Side-chain replacements in a minibinder against a bacterial YbjN domain-containing protein

The target, a YbjN domain-containing protein: MFGLKETDPRVGRALSQLEVRYEITSNGDYKVIFDLGNGRSQVGFITSRTFEFAESELREVYSIGLRSFGPFNVNVANALLEYNEQLKIGAWGVVKDAQDNYLAILTAKVAANLSGQDLMSVIAAVLKSADEVERELGIGDVF

The starting binder, 63 residues long: MDREGLSPSELARLERVENIEEALREMESGEWEKAKTYISLEKVEFYLLPPEERERVLRRRRQ

In silico complex, binder last:
């Protein structure tokens, strides 16, 4: 199973202490689902993999807001950049998948040793902001 | 995308795409409900509060 990695138990312990349920992805990362009611949900992820930057160990928390079967039009792209001016944490970015779909992903990079409460606050912010973008800029796709 | 030679940042990007695609397939299949991993809106709103406000709420809940 090339590509699988060990799940970092620091994240799991933090989520469990706050009674937050999660699943483990095929990459060994954490997945949580925000229930919005009325049949809507928002998925969020917390990575097991960490990076070093300037003597810090960082990990990522992220969620998807939009998917397009081609490049986003300029108005949507500019709106994502404008949302970045308002965010307390994280930034919208766009990546292309292997099928040339374009994904708008909100990603926050945080200390890997972040407290469980602070980690949950980042998760909440990321999921709420991603839901807002989907509601405000959605083109018919539900995430 | 081939993982060989990717920087840690590039690998993290690939893994994000893979995790999202896996989740989207689960949503399309209707298996989302089976996951039963939730963060309630109430919990989200609590953790968006400033720290001193969170502490005030916790003190009330203990009393």

In the starting complex, binder helix 1 lay across a target sheet bearing Tyr62, Ile64 and Ile105. A binder loop followed the target strand around Ile33, and helix 2 met a nonpolar patch around target Phe34 and Met120. All structures and outcomes here were computed, not measured. Each mutant was compared with the parent, the best design up to that point. Replaced residues belong to the binder, and their contact partners to the target.

1. Leu24→Arg/Ala35→Gln changed a helix 1 leucine resting on target Arg67 and a loop alanine grazing Glu23 and Ile33. The predicted effect was positive, and this mutant became the parent. Arg24 stayed against Arg67 despite their like charges and also reached Phe143, while Gln35 made only glancing contacts. The longer side chain may have added useful packing, although neither replacement was tested alone.

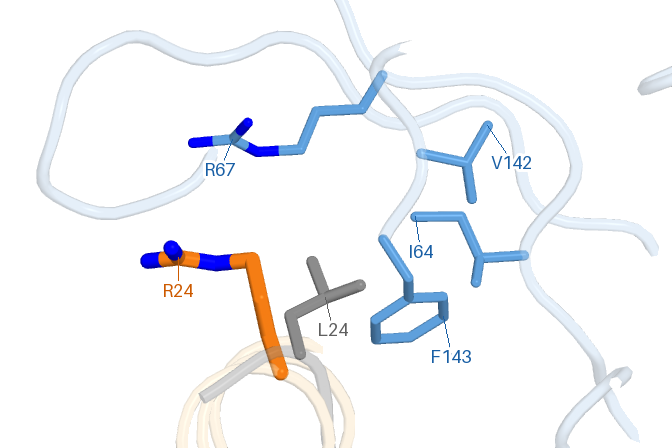
Leu24→Arg, with the old side chain in gray, the new one in orange, and target Ile64, Arg67, Val142 and Phe143 in blue. These views use one predicted model apiece and draw its polar contacts as dashes; the description keeps to bonds found in a majority of the models.

2. Val17→Thr/Val44→Ser put hydroxyl groups where valines had touched target Asp97 (from helix 1) and Phe34 and Ala124 (from helix 2). Predicted affinity fell. Thr17 had no lasting partner, and Ser44 kept Phe34 but lost Ala124. A small polar side chain probably covered this nonpolar patch less well.

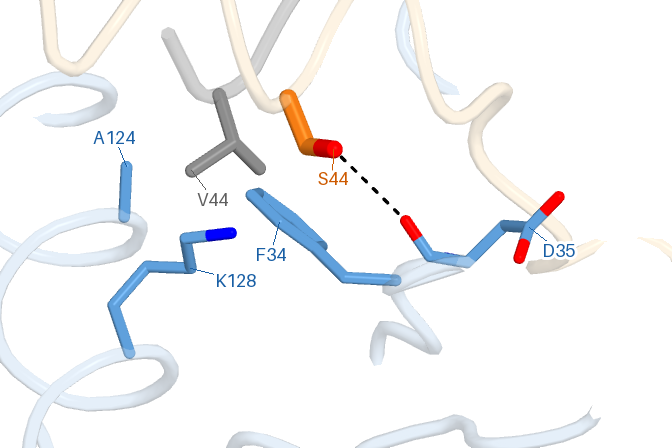
Val44→Ser beside target Phe34, Asp35, Ala124 and Lys128.

3. Glu18→Asn/Glu22→Arg/Lys43→Arg altered two helix 1 glutamates, hydrogen-bonded to target Asn27 and Ser26 respectively, and a helix 2 lysine bonded to the backbone of Leu18 and Glu19. The set was predicted to weaken binding. Asn18 switched to Ser26, Arg22 found no stable contact, and Arg43 kept only Leu18. The net loss of hydrogen bonds was a plausible cause.

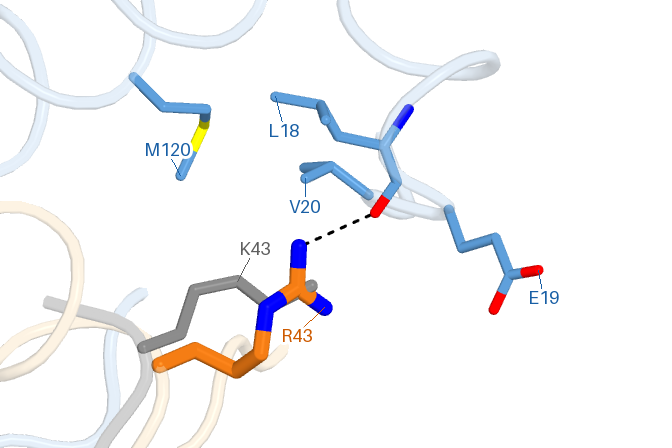
Lys43→Arg near target Leu18, Glu19, Val20 and Met120.

4. In Met27→Lys/Thr37→Ser/Leu41→Ala, the helix 1 methionine had lain against target Phe143, the loop threonine had only brushed Ile33, and the helix 2 leucine had touched Phe34. The combination was computed to be favorable and was carried forward. Lys27 added a hydrogen bond to the Phe143 backbone, and Ala41 met Asp35. Ser37 touched Tyr22, bonded to Glu23 and paired its backbone with that of Ile33. Unbranched serine may have seated the loop better, though its share of the gain was not isolated.

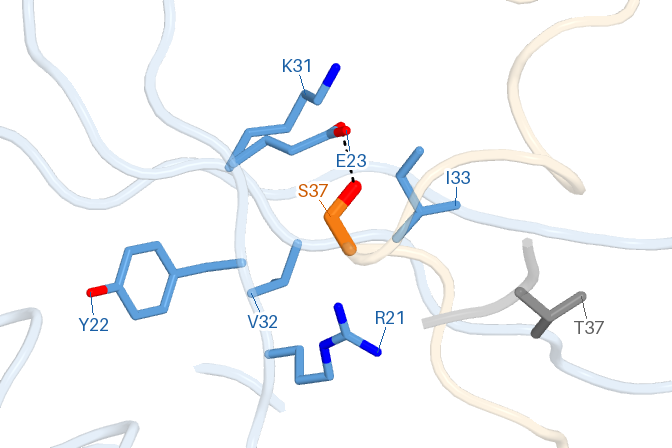
Thr37→Ser near target Tyr22, Glu23, Lys31 and Ile33, with the old binder superimposed on the new pose.

5. Lys36→Ile/Tyr38→Asp/Ser40→Thr lay entirely in the loop. The lysine had run along target residues 21 to 23, the tyrosine had covered Ile33 and bonded to Asp35, and the serine had skimmed Asp35. Predicted affinity was essentially unchanged, so the parent was retained. Asp38 lost the tyrosine's contacts and Thr40 remained peripheral, but Ile36 settled on Ile33 and Asp35, perhaps compensating.

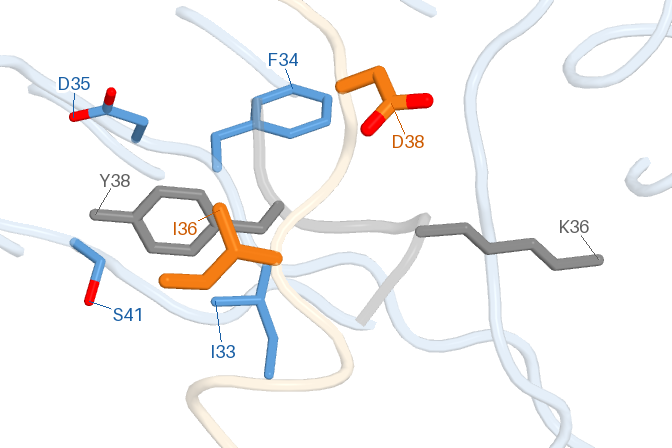
Lys36→Ile/Tyr38→Asp near target Ile33, Phe34, Asp35 and Ser41, with the old binder superimposed on the new pose.

6. Glu15→Gln/Lys36→Asp/Tyr38→Leu replaced a helix 1 glutamate salt-bridged to target Arg49, along with the loop residues touching Arg21 to Glu23 and Ile33 and Asp35. The predicted effect was negative. Gln15 held Asn27 but lost the bridge, Asp36 scarcely reached Arg21, and Leu38 packed without a hydrogen bond. Binder Gln35 and Ser37 also lost their bonds to Lys31 and Glu23, suggesting a loosened loop.

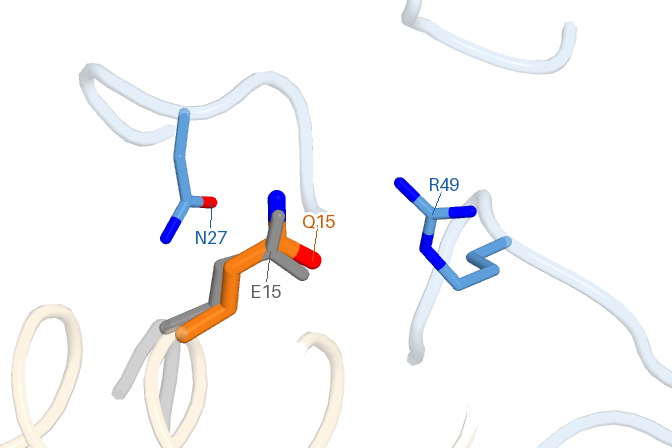
Glu15→Gln beside target Asn27 and Arg49.

7. Arg13→Ile/Gln35→Ala/Ile39→Phe involved a helix 1 contact with target Val95 and a loop hydrogen bond to Lys31. The isoleucine, also in the loop, had rested on Val32 and Phe34 while pairing its backbone with Ile33 and Asp35. These replacements were predicted to impair binding. Ile13 retained Val95, but Ala35 gave up the Lys31 bond. Phe39 reached Val20 and Met120 and lost the pairing with Ile33, so the ring may have pulled the loop off the strand.

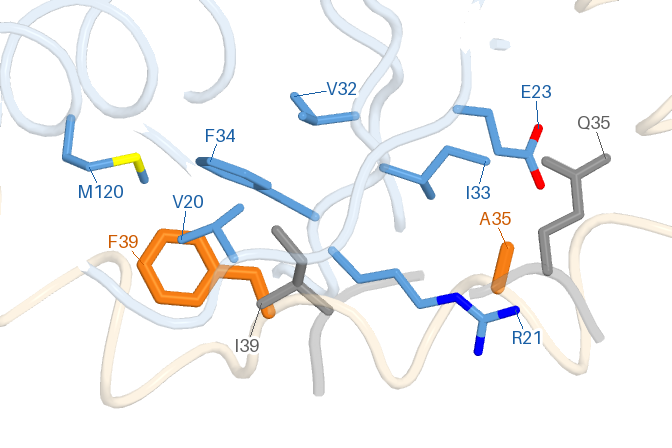
Gln35→Ala/Ile39→Phe among target Val20, Glu23, Val32, Ile33, Phe34 and Met120.

8. Glu15→Leu/Glu26→Ser removed two helix 1 carboxylates that formed salt bridges with target Arg49 and Lys31. The computed effect was about neutral, and the parent stayed. Leu15 still contacted Asn27, whereas Ser26 had no regular partner. The bridges thus appeared dispensable, possibly because their loss was offset by relief of the repulsion between binder Glu15 and target Asp29.

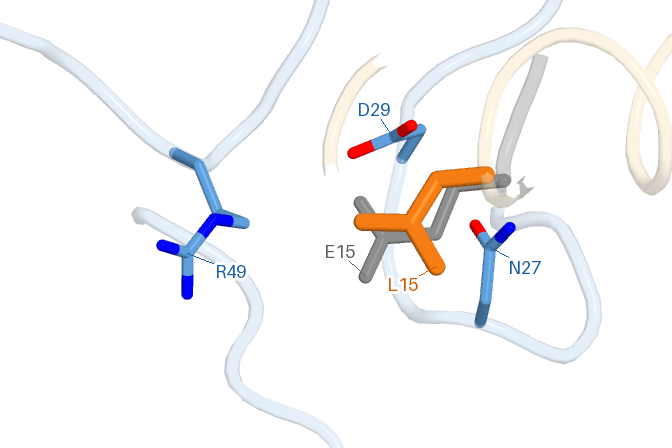
Glu15→Leu beside target Asn27, Asp29 and Arg49.

9. In Arg13→Leu/Trp32→Gln/Ser37→Lys, the arginine had touched target Val95, the loop tryptophan had spanned Ile33, Ser41, Gln42, Val43 and Phe143, and the serine had bonded to Glu23 and Ile33. The mutant was computed to be unfavorable. Leu13 kept Val95, but Gln32 kept only Ile33. Lys37 formed a salt bridge with Glu23 and lost the backbone pairing. The new charge pair apparently could not repay the lost ring packing and strand contact.

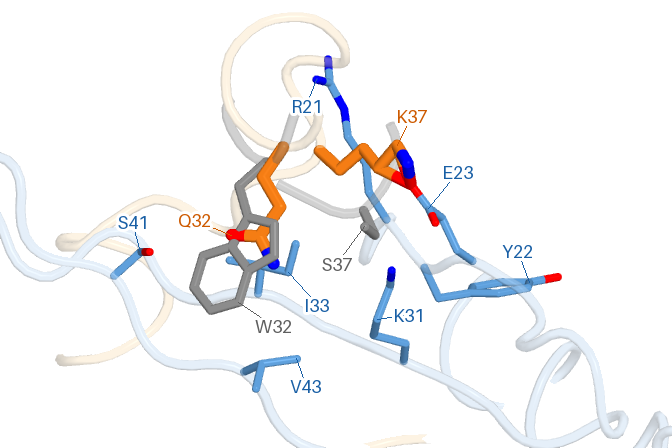
Trp32→Gln/Ser37→Lys with target Glu23, Lys31, Ile33, Ser41 and Val43.

10. Glu21→Asp/Tyr47→Leu shortened a helix 1 residue salt-bridged to target Arg67 and replaced a helix 2 tyrosine that touched Val20 and Met120 and bonded to the Leu18 backbone. Predicted affinity rose, making this the new parent. Asp21 made no persistent contact, while Leu47 nestled among Leu18, Val20, Phe34 and Met120. Leucine's fit to this nonpolar pocket was the likelier explanation, but the two replacements were not separated.

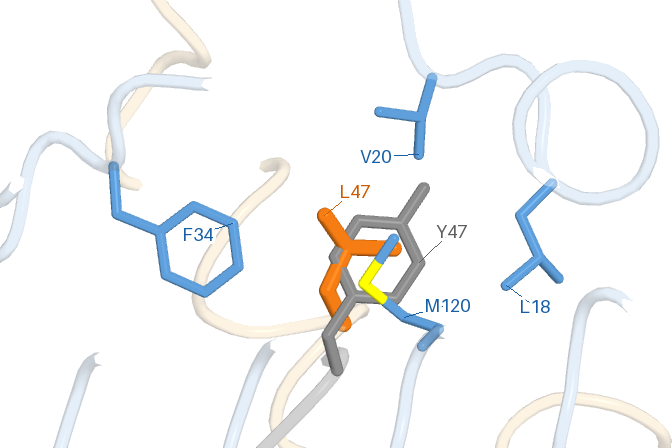
Tyr47→Leu among target Leu18, Val20, Phe34 and Met120.

11. Ile20→Val/Glu26→Ala/Ile39→Tyr changed a helix 1 isoleucine surrounded by target Tyr62, Ile64, Leu103, Ile105 and Phe143, the glutamate bridged to Lys31, and the loop isoleucine paired with Ile33 and Asp35. Predicted affinity fell sharply. Val20 reached only Ile64, Ala26 hardly touched Lys31, and Tyr39 lost both backbone bonds. Because mutant 8 had tolerated losing Glu26, the two isoleucine replacements were the stronger suspects.

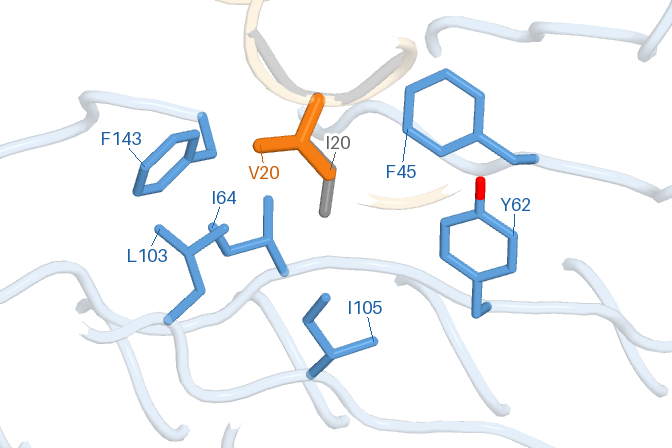
Ile20→Val among target Phe45, Tyr62, Ile64, Leu103, Ile105 and Phe143.

12. Arg16→Asn/Ser40→Lys exchanged a helix 1 arginine that lay on target Tyr62 and bonded to Thr107, and the loop serine at the fringe of Asp35. Predicted binding hardly changed, and neither replacement was kept. Asn16 hydrogen-bonded to Glu60 and Tyr62, and Lys40 stayed marginal. One set of polar contacts seemed to substitute for another.

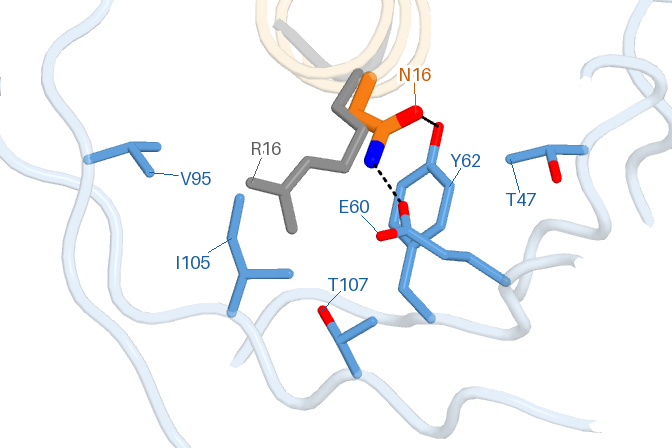
Arg16→Asn near target Glu60, Tyr62, Val95 and Thr107.

13. Glu15→Trp/Asn19→Phe/Ile20→Val was confined to helix 1. The glutamate had bridged to target Lys5 and Arg49, the asparagine had bonded to Thr25, Asn27, Asp29 and Tyr62, and the isoleucine had filled the patch around Ile64. The mutant was predicted to weaken binding. Trp15 touched only Asn27, Phe19 packed without hydrogen bonds, and Val20 again kept only Ile64. A phenyl ring cannot replace an amide's bonds, so unsatisfied polar groups probably compounded the reduced packing.

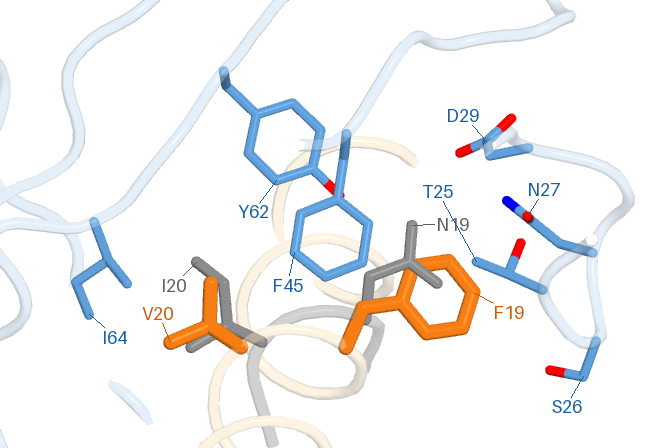
Asn19→Phe/Ile20→Val with target Thr25, Asn27, Asp29, Phe45, Tyr62 and Ile64.

14. Ser37→Trp/Ser40→Tyr enlarged two loop serines, the first fitted against target Tyr22, Glu23, Lys31 and Ile33, the second just reaching Asp35. The predicted effect was strongly negative. Trp37 still packed but lost the bond to Glu23 and the backbone pairing with Ile33. Since Tyr40 remained at the edge, excess bulk at position 37 was the more probable cause.

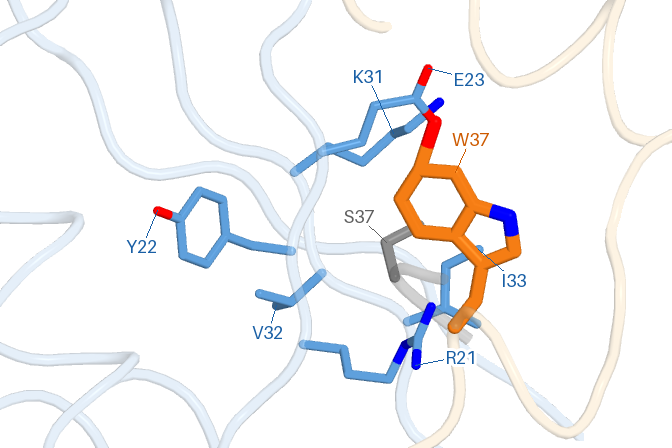
Ser37→Trp beside target Tyr22, Glu23, Lys31 and Ile33.

15. Arg13→Pro/Lys36→Asn/Leu47→Tyr replaced an arginine now only grazing target Val95, the lysine along Arg21 to Glu23, and the leucine in the Met120 pocket. It was computed to be highly unfavorable. Pro13 had no steady partner, Asn36 gained hydrogen bonds, and Tyr47 exchanged packing on Leu18 for a bond to the Glu19 backbone. These contacts did not explain so large a loss. Proline, which lacks a backbone NH, may have disturbed helix 1, and tyrosine may have fitted less well.

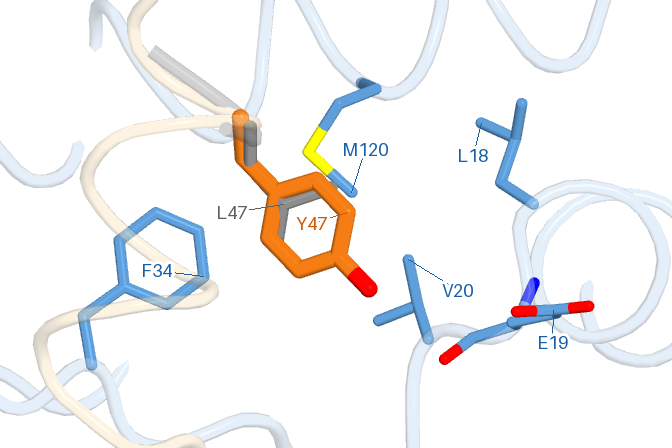
Leu47→Tyr among target Leu18, Glu19, Val20, Phe34 and Met120.

16. Gln35→Leu/Tyr38→Pro changed loop residues hydrogen-bonded to target Lys31 and Asp35 respectively. The pair was predicted to impair binding severely. Both bonds disappeared: Leu35 lay on Glu23 and Ile33, and Pro38 touched only Arg21. Mutant 5 had tolerated losing the tyrosine, which pointed to proline's restricted backbone, the missing Gln35 bond, or both.

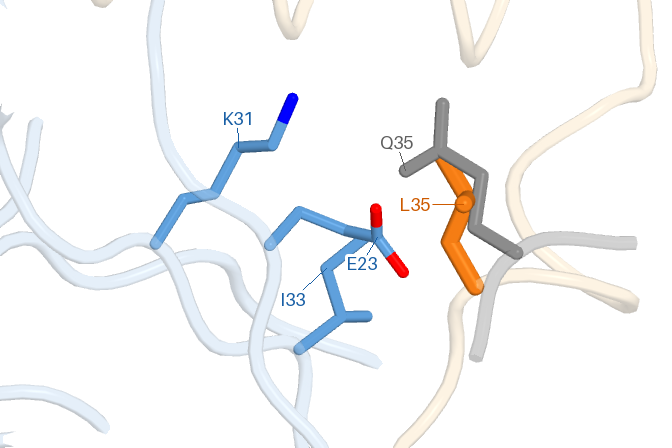
Gln35→Leu beside target Glu23, Lys31 and Ile33.

17. Ala12→Ser/Lys27→Glu, both in helix 1, replaced an alanine faintly touching target Arg49 and a lysine that contacted Val142 and formed a salt bridge with Asp141. Predicted affinity fell. Ser12 only brushed Glu60, and Glu27 only Ser41, while binder Arg24 and Trp32 lost Phe143. The reversed charge probably repelled the target's acidic tail.

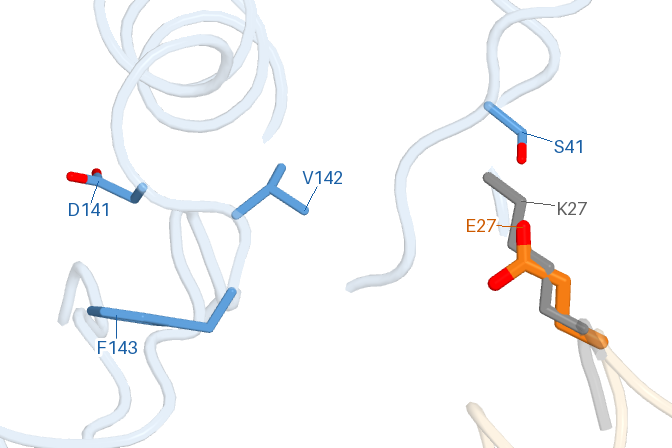
Lys27→Glu near target Ser41, Asp141, Val142 and Phe143.

The best design was mutant 10, which carried Glu21→Asp/Leu24→Arg/Met27→Lys/Ala35→Gln/Thr37→Ser/Leu41→Ala/Tyr47→Leu. Its predicted binding was far better than that of the starting binder, and its interface was modelled with confidence.

Its sequence: MDREGLSPSELARLERVENIDEARREKESGEWEKQKSYISAEKVEFLLLPPEERERVLRRRRQ

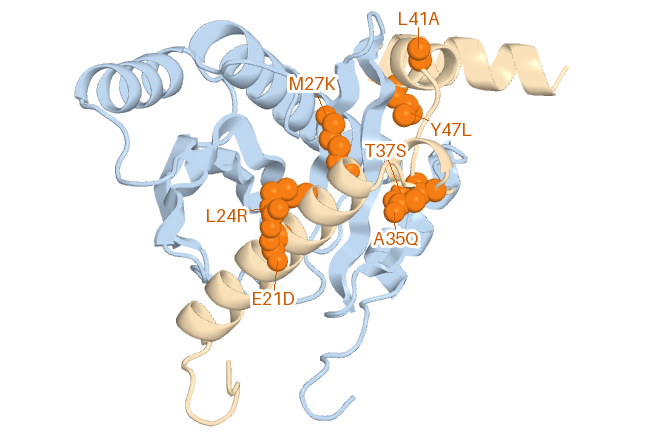
The final complex, with the target in pale blue, the binder in pale orange, and side chains differing from the start as orange spheres.

The predictions favored a binder that held this target in three places, although every mutant combined replacements and individual roles remain inferences. On binder helix 1, they favored isoleucine at 20 to fill the patch around target Ile64, asparagine at 19 to satisfy the neighboring polar groups, and long, positive side chains at 24 and 27 toward the target's tail. In the loop, they favored tryptophan at 32 for broad packing, glutamine at 35 for a bond to target Lys31, and serine at 37 and isoleucine at 39, which allowed backbone pairing with target Ile33 and Asp35. On helix 2, they favored aliphatic side chains, valine at 44 and leucine at 47, against the surface around target Phe34.

Binder positions 15, 16, 26 and 40 tolerated some variation. The predictions argued against bulky residues at 37, aromatic rings at 19 or 39, a shorter side chain at 20, polar replacements at 32 or 44, negative charge at 27, and proline in helix 1 or the loop. Overall, close nonpolar fit and intact backbone pairing appeared to count for more than most salt bridges.